The binder covered a patch of the target where a stretch of helix and the loop after it lie beside a proline-containing loop from further along the chain. The target was a bacterial CdiA-CT RNase A domain-containing protein from Enterobacterales, and the binder was a 118-residue nanobody. All structures and outcomes here were computed from modelled interfaces, not measured.

Target sequence: MKIWGHAIRGHVGKINAQLLARFEADPKIRASSTFTDMKTADWAIGNGVAANQDKISAFMAGSDTRIILNYESSTNIGRVIYKGQTKSIDSNKVVIVIDKDPLMPNGYRIQTAYPR

Starting nanobody: EVQLQESGGGLVQAGGSLRLSCAASGSGFRIVRMGWYRQAPGKQREVVAVIWNTGTTGYVDSVKGRFTISRDNAKNTVYLQMNSLKPEDTAVYYCNVLIVKRGLNQEWGKGTLVTVSS

The two are predicted to dock like this:
Amino acid sequence: MKIWGHAIRGHVGKINAQLLARFEADPKIRASSTFTDMKTADWAIGNGVAANQDKISAFMAGSDTRIILNYESSTNIGRVIYKGQTKSIDSNKVVIVIDKDPLMPNGYRIQTAYPR
Amino acid sequence: EVQLQESGGGLVQAGGSLRLSCAASGSGFRIVRMGWYRQAPGKQREVVAVIWNTGTTGYVDSVKGRFTISRDNAKNTVYLQMNSLKPEDTAVYYCNVLIVKRGLNQEWGKGTLVTVSS
């Protein structure tokens, strides 16, 4: 499991019932999503970070403490249920939230990531 | 390219002090964080202390209150003041820099040995 596995665990390998339950647990969310499995999540996040290296470099040189990155995969990587719907749709889009973390090797950590 | 020159290691008795220095030279990059890692025999390399270009510092819990990291931006030099040294601080200490060139990269010094005897 990659170093971000615990941070993204709530968005990995979930079934539709689990995704629907999140809307009741947090009425503010507009979507509930899951990566297909941890292998897919690791691959998608790794590629998303690689594709966003210029943004991450600028972020690390600046003063902001959080950046939100987007990545569009060539293949589906998970499923999303939108508020008001009961069926999931496939997704190839990933949101990656990165926080600065002074002691991490690269100076940042994946705070969370999920399909959108 | 960045080049790192470490100094200040050696043998010291428990309770003593050492000051490590690491000078970074070269061009074509921006240093966003400097710091020190250490590796004791049979253990994984671990972070000790870091200092960011903003002045923000971080320390591993085992050295808080005993070690102080600082930098001289004019010289691109980072210092680690190590006080109240313990035998468990014995390790090779590595200078590390996080730089931006064409992306975010780490660069490592060759290490300096610190031995703390009782």

Residues are numbered sequentially along each chain, not by an antibody scheme. Each candidate was made from the best design so far, called the parent sequence, and compared with it.

## Candidate 1: Tyr59Pro

Versus the parent sequence, Tyr59Pro was predicted to bind far worse. Tyr59, in CDR2, had only grazed target Leu103, and the variant could not be placed reliably on the target. So small a contact hardly explains the loss; proline may instead have distorted the binder's backbone.

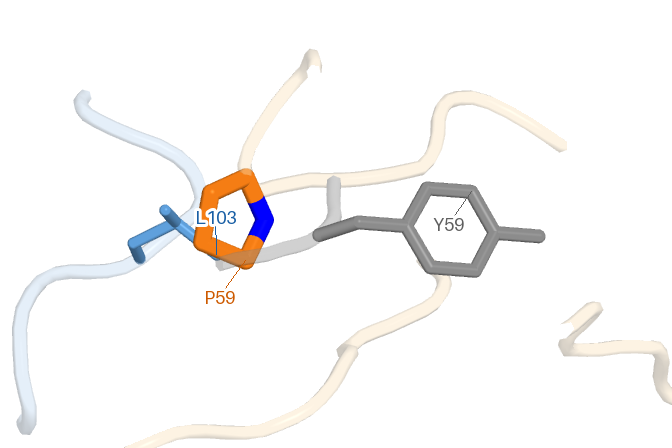
Tyr59Pro laid onto the parent's pose near target Leu103, with the old side chain gray, the new one orange and target residues blue. Dashes in these pictures mark polar contacts in a single prediction; the text counts only contacts that most of the models share.

## Candidate 2: Leu104Met

With Leu104Met introduced, predicted affinity fell sharply. This CDR3 leucine had rested against target Met60, Asn106 and Tyr108, with its backbone hydrogen-bonded to target Ser57. Methionine gave no dependable binding mode. It is also hydrophobic, so the site may need leucine's compact, branched shape.

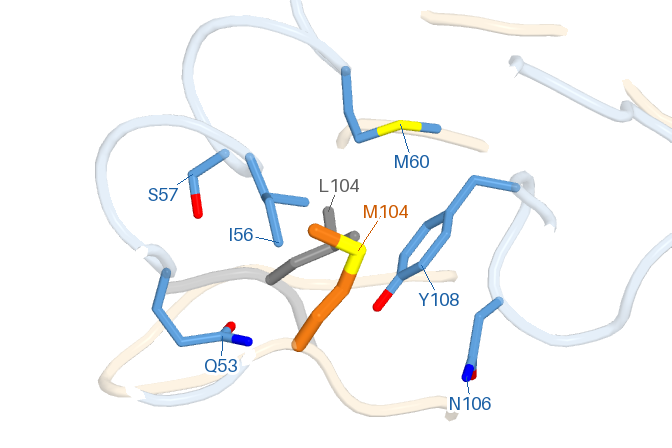
Leu104Met among target Gln53, Ile56, Ser57, Met60, Asn106 and Tyr108.

## Candidate 3: Gln106Asn

Engineering in Gln106Asn made the nanobody a tighter predicted partner. The CDR3 glutamine had leaned on target Pro105 and hydrogen-bonded to its backbone. Asparagine gave up the packing, kept the bond and added one to the target's own Asn106, while binder Trp52 gained a bond to the backbone of target Pro102. The shorter amide apparently suited the spacing of these polar groups. The mutation was carried forward.

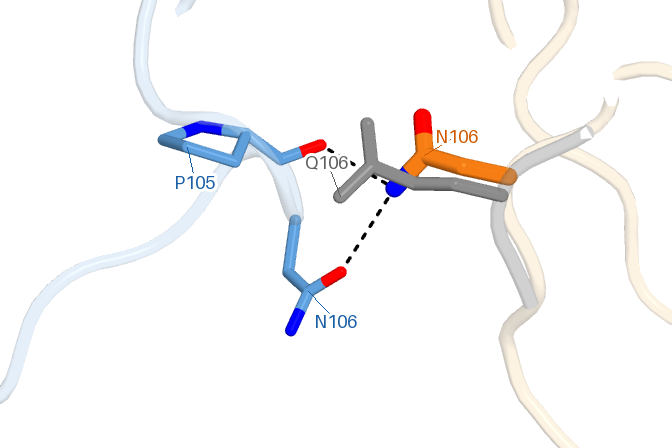
Gln106Asn beside target Pro105 and Asn106.

## Candidate 4: Arg33Thr and Gly103Thr

Carrying Arg33Thr and Gly103Thr, the binder was expected to engage the target far less readily. Arg33, in CDR1, had hydrogen-bonded to the backbone of target Pro102, Met104 and Pro105, whereas Gly103, in CDR3, only brushed target Ser57. No convincing complex emerged. Threonine probably could not match arginine's reach, though the pairing left the blame unassigned.

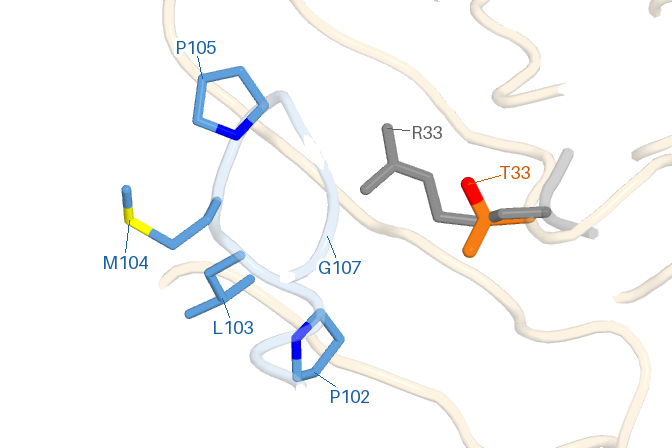
Arg33Thr with target Pro102, Leu103, Met104, Pro105 and Gly107.

## Candidate 5: Leu104Tyr

The Leu104Tyr variant showed a large predicted loss of affinity. Leucine's fit against target Met60 and Tyr108 gave way to an uncertain placement of the whole binder. With both a flexible chain and an aromatic ring faring badly, the site appeared selective for shape.

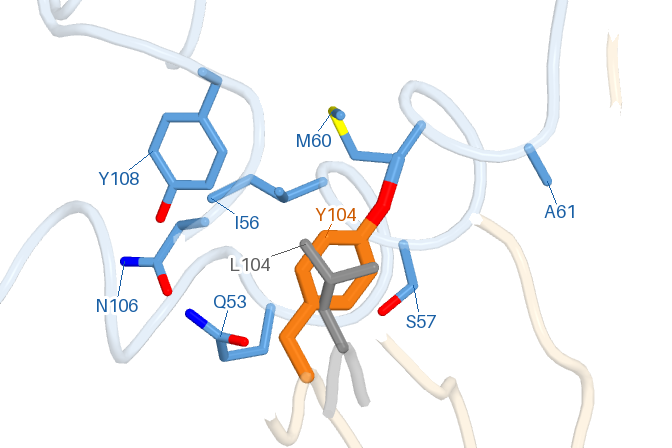
Leu104Tyr among target Gln53, Ile56, Ser57, Met60, Ala61, Asn106 and Tyr108.

## Candidate 6: Trp52Leu and Gly58Ala

With Trp52Leu and Gly58Ala in place, the parent sequence was outperformed in predicted binding. Both lie in CDR2. Trp52 had covered target Met60, Pro102 and Gly107 and bonded to the Pro102 backbone; leucine kept only the packing against Pro102. Gly58 had skimmed target Leu103, while alanine nestled against both Pro102 and Leu103.

Binder Val50 shifted from target Leu103 to Pro102, and binder Val32 and Thr54 reached target Met60 and Ser63, respectively. Removing the large ring and adding a methyl may have let the surfaces settle together, but neither mutation could be credited alone. Both were kept.

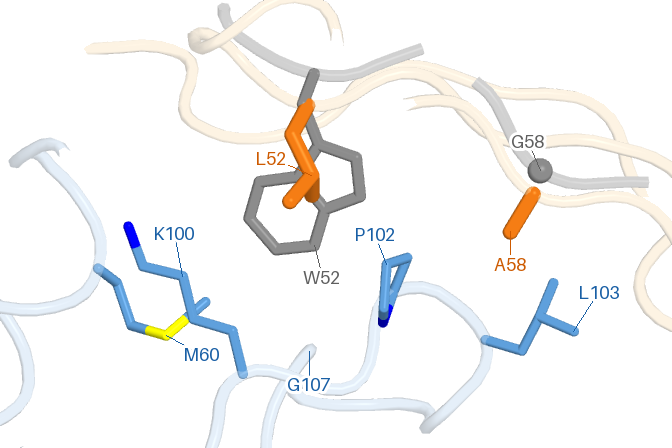
Trp52Leu and Gly58Ala with target Met60, Lys100, Pro102, Leu103 and Gly107.

## Candidate 7: Arg33Leu and Thr54Ile

Against the new parent sequence, Arg33Leu with Thr54Ile was predicted to bind worse. Leu33 lay against target Pro102 but lacked arginine's hydrogen bonds, and Ile54, in CDR2, met target Ser63 as threonine had. Binder Asn53 gained a bond to the backbone of target Met60, while binder Ala58 lost Pro102. The missing arginine bonds were the likeliest cause, though this was not isolated.

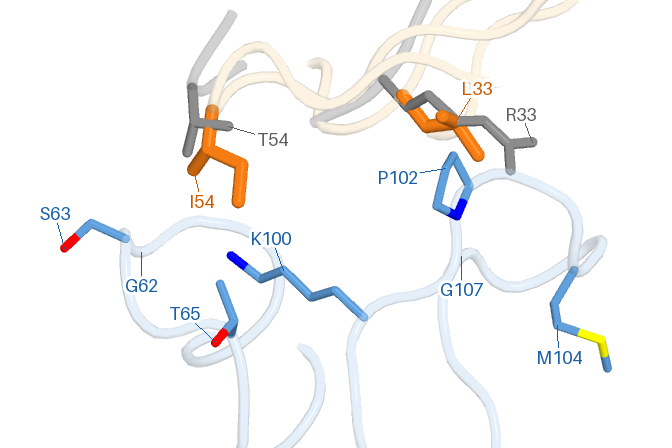
Arg33Leu and Thr54Ile with target Gly62, Ser63, Thr65, Lys100, Pro102, Met104 and Gly107.

## Candidate 8: Leu98Asp

Once Leu98Asp was introduced, computed affinity dropped steeply. Leu98, in CDR3, had packed against target Asn106, and the aspartate variant found no credible pose. Although that neighbor is polar, a shorter, charged side chain probably lost the fit and was costly to bury.

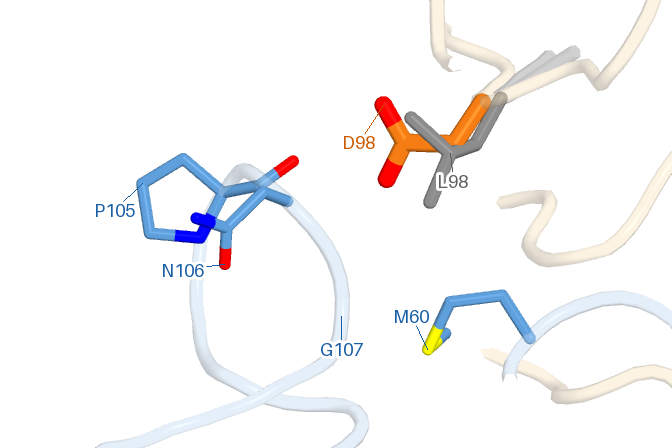
Leu98Asp near target Met60, Pro105, Asn106 and Gly107.

## Candidate 9: Val50Ile and Leu98Tyr

Building in Val50Ile and Leu98Tyr made the nanobody a much looser predicted partner. Val50, in CDR2, had sat against target Pro102, and Leu98 against target Asn106. With both enlarged, the complex could not be modelled with confidence. Crowding was plausible, but either mutation might have been responsible.

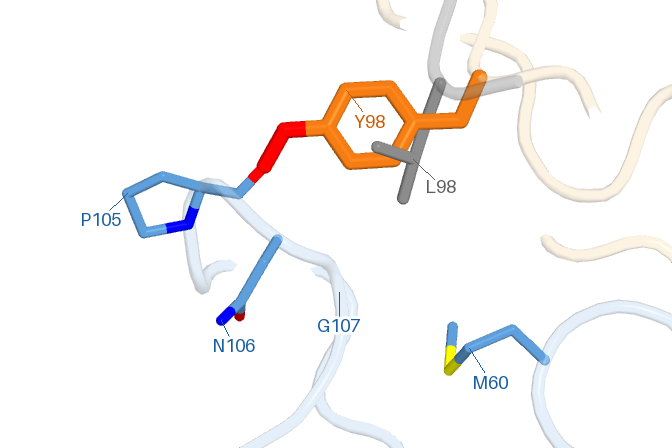
Leu98Tyr near target Met60, Pro105, Asn106 and Gly107.

## Candidate 10: Gly103His

Bearing Gly103His, the binder was expected to bind about as before. Where glycine had brushed target Ser57, histidine lay against target Gln53 and hydrogen-bonded to target Asp54. The backbone of binder Leu104 also regained its bond to Ser57. These contacts brought no clear benefit, perhaps because they were offset by displacing water from polar groups. The parent sequence was retained.

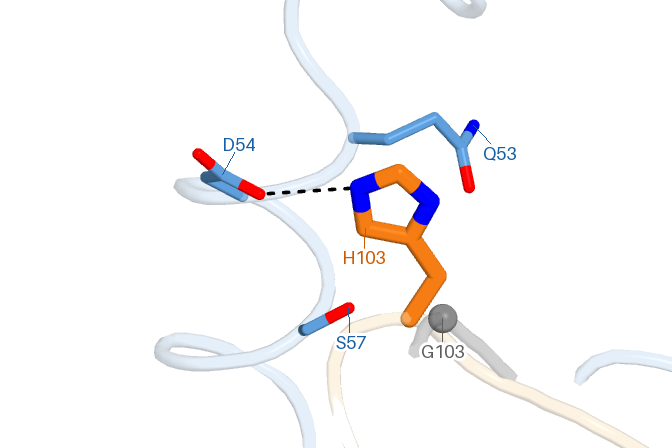
Gly103His beside target Gln53, Asp54 and Ser57.

## Candidate 11: Asn106Tyr

The Asn106Tyr variant gave a predicted loss of affinity. The binder's asparagine had hydrogen-bonded to the backbone of target Pro105, but tyrosine made only glancing contact with target Pro105 and Asn106. The long ring presumably could not put a polar group where the small amide had.

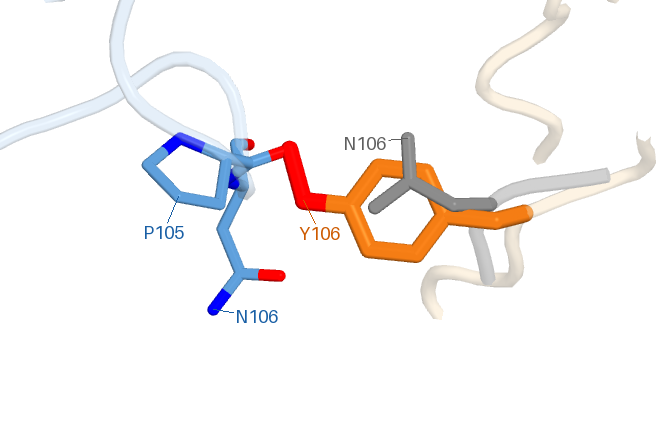
Asn106Tyr beside target Pro105 and Asn106.

## Candidate 12: Arg33Asp

When Arg33Asp went in, the parent sequence remained by far the better predicted binder. Arginine's bonds to the backbone of target Pro102, Met104 and Pro105 were gone, and no reliable pose remained. This lone mutation showed that the position mattered in itself. Backbone carbonyls favor hydrogen-bond donors, which arginine supplies at long reach and aspartate, threonine and leucine cannot.

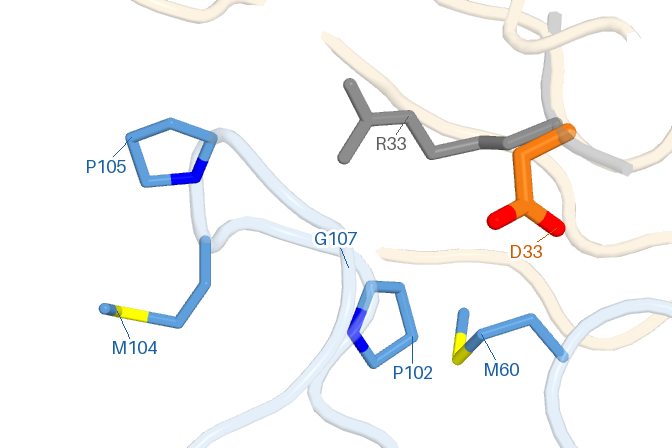
Arg33Asp laid onto the parent's pose near target Met60, Pro102, Met104, Pro105 and Gly107.

## Candidate 13: Thr56Val

Compared with the parent sequence, Thr56Val was predicted to bind better. The CDR2 threonine had made no consistent contact, and valine only lightly touched target Pro102. Swapping a hydroxyl for a methyl may suit the nonpolar proline ring, but the contact alone explains little. The mutation was carried forward.

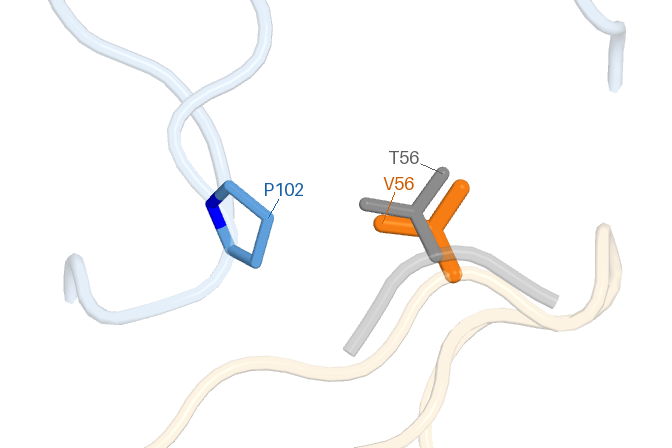
Thr56Val near target Pro102.

## Candidate 14: Leu52Asp and Val100Asn

With Leu52Asp and Val100Asn introduced, modelled affinity fell a long way. Position 52 went from packing against target Pro102 to having no lasting contact, and position 100, in CDR3, kept only a faint touch on target Ser57. Binder Val32 and Asn53 lost their hold on target Ala61, as did binder Thr54 on target Ser63. Polar replacements seemed to loosen the wider interface, though their separate effects were unknown.

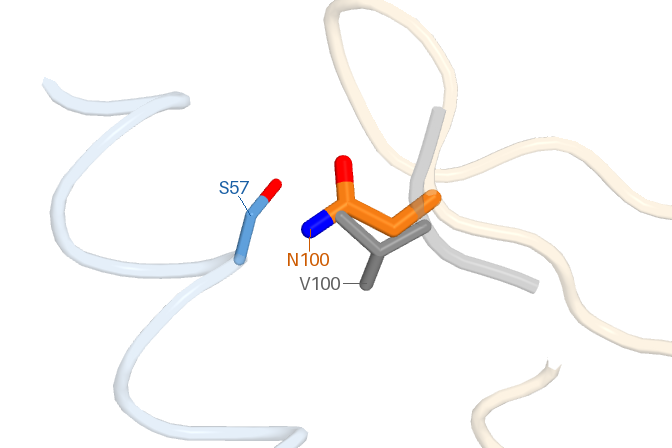
Val100Asn beside target Ser57.

## Candidate 15: Ala58Ile

Engineering in Ala58Ile made the binder a far looser predicted partner. Isoleucine met target Pro102 and Leu103 just as alanine had, but binder Thr54 lost target Ser63. The larger side chain may have propped CDR2 away from the surface, although the contacts only partly account for so large a drop.

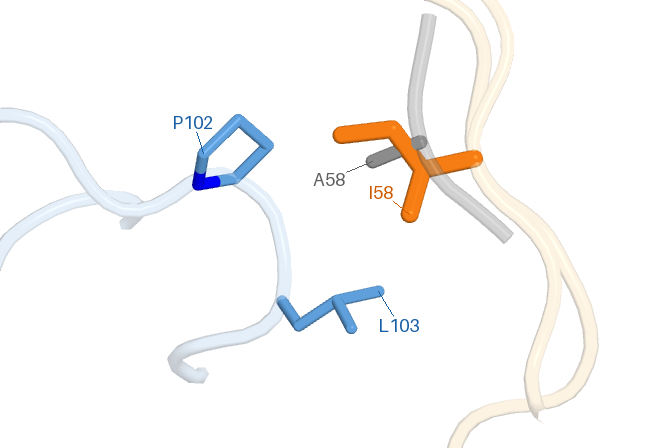
Ala58Ile against target Pro102 and Leu103.

## Candidate 16: Asn106Lys

Carrying Asn106Lys, the binder was expected to bind less readily. Asparagine's hydrogen bonds to target Asn106 and the Pro105 backbone became mere grazing contacts, and a regained backbone bond from binder Leu104 to target Ser57 did not compensate. Alongside the glutamine and tyrosine results, this suggested that a short amide fitted best.

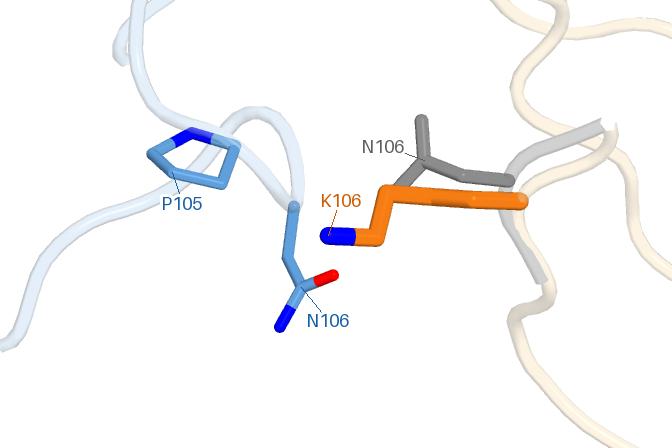
Asn106Lys beside target Pro105 and Asn106.

## The resulting design

The best design overall was candidate 13, combining Trp52Leu, Thr56Val, Gly58Ala and Gln106Asn. It was predicted to bind far better than the starting nanobody, with a confidently modelled interface.

Final sequence: EVQLQESGGGLVQAGGSLRLSCAASGSGFRIVRMGWYRQAPGKQREVVAVILNTGVTAYVDSVKGRFTISRDNAKNTVYLQMNSLKPEDTAVYYCNVLIVKRGLNNEWGKGTLVTVSS

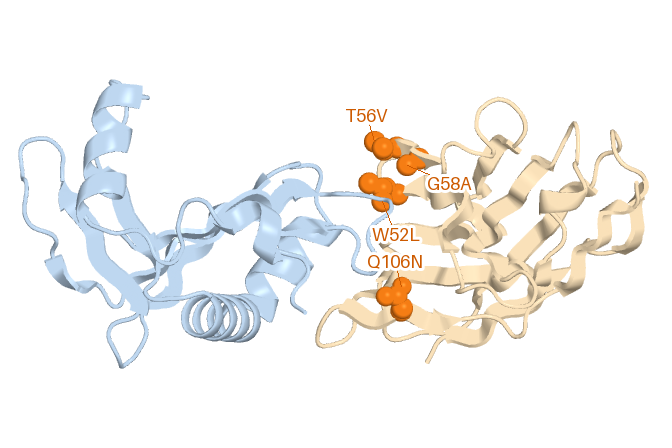
The whole final complex, with the target pale blue, the binder pale orange and side chains that differ from the start as orange spheres.

## What this target wants from a binder

The predictions favored precise hydrogen bonding to the target loop from Pro102 to Asn106. Binder position 33 called for arginine, reaching the backbone of target Pro102, Met104 and Pro105. Binder position 106 did best with asparagine, bonding to target Asn106 and the Pro105 backbone.

Around these bonds, the predictions favored modest nonpolar side chains. Binder Val47, Val50, Leu52 and Ala58 covered target Pro102 and Leu103, with Val56 at the margin. Binder Leu104 fitted against target Met60 and Tyr108, Leu98 against target Asn106, and Val100 against target Ser57. Binder Arg30, Val32, Asn53 and Thr54 completed the interface along target Met60, Ala61 and Ser63.

On the binder, the predictions argued against replacing Arg33 or Leu104, lengthening Asn106, enlarging Ala58 to isoleucine, and placing aspartate at 98 or proline at 59. Paired mutations also cast doubt on extra bulk at 50 and 98 and on polar residues at 52 and 100. Histidine was tolerated at 103, but its added contacts brought no clear predicted gain.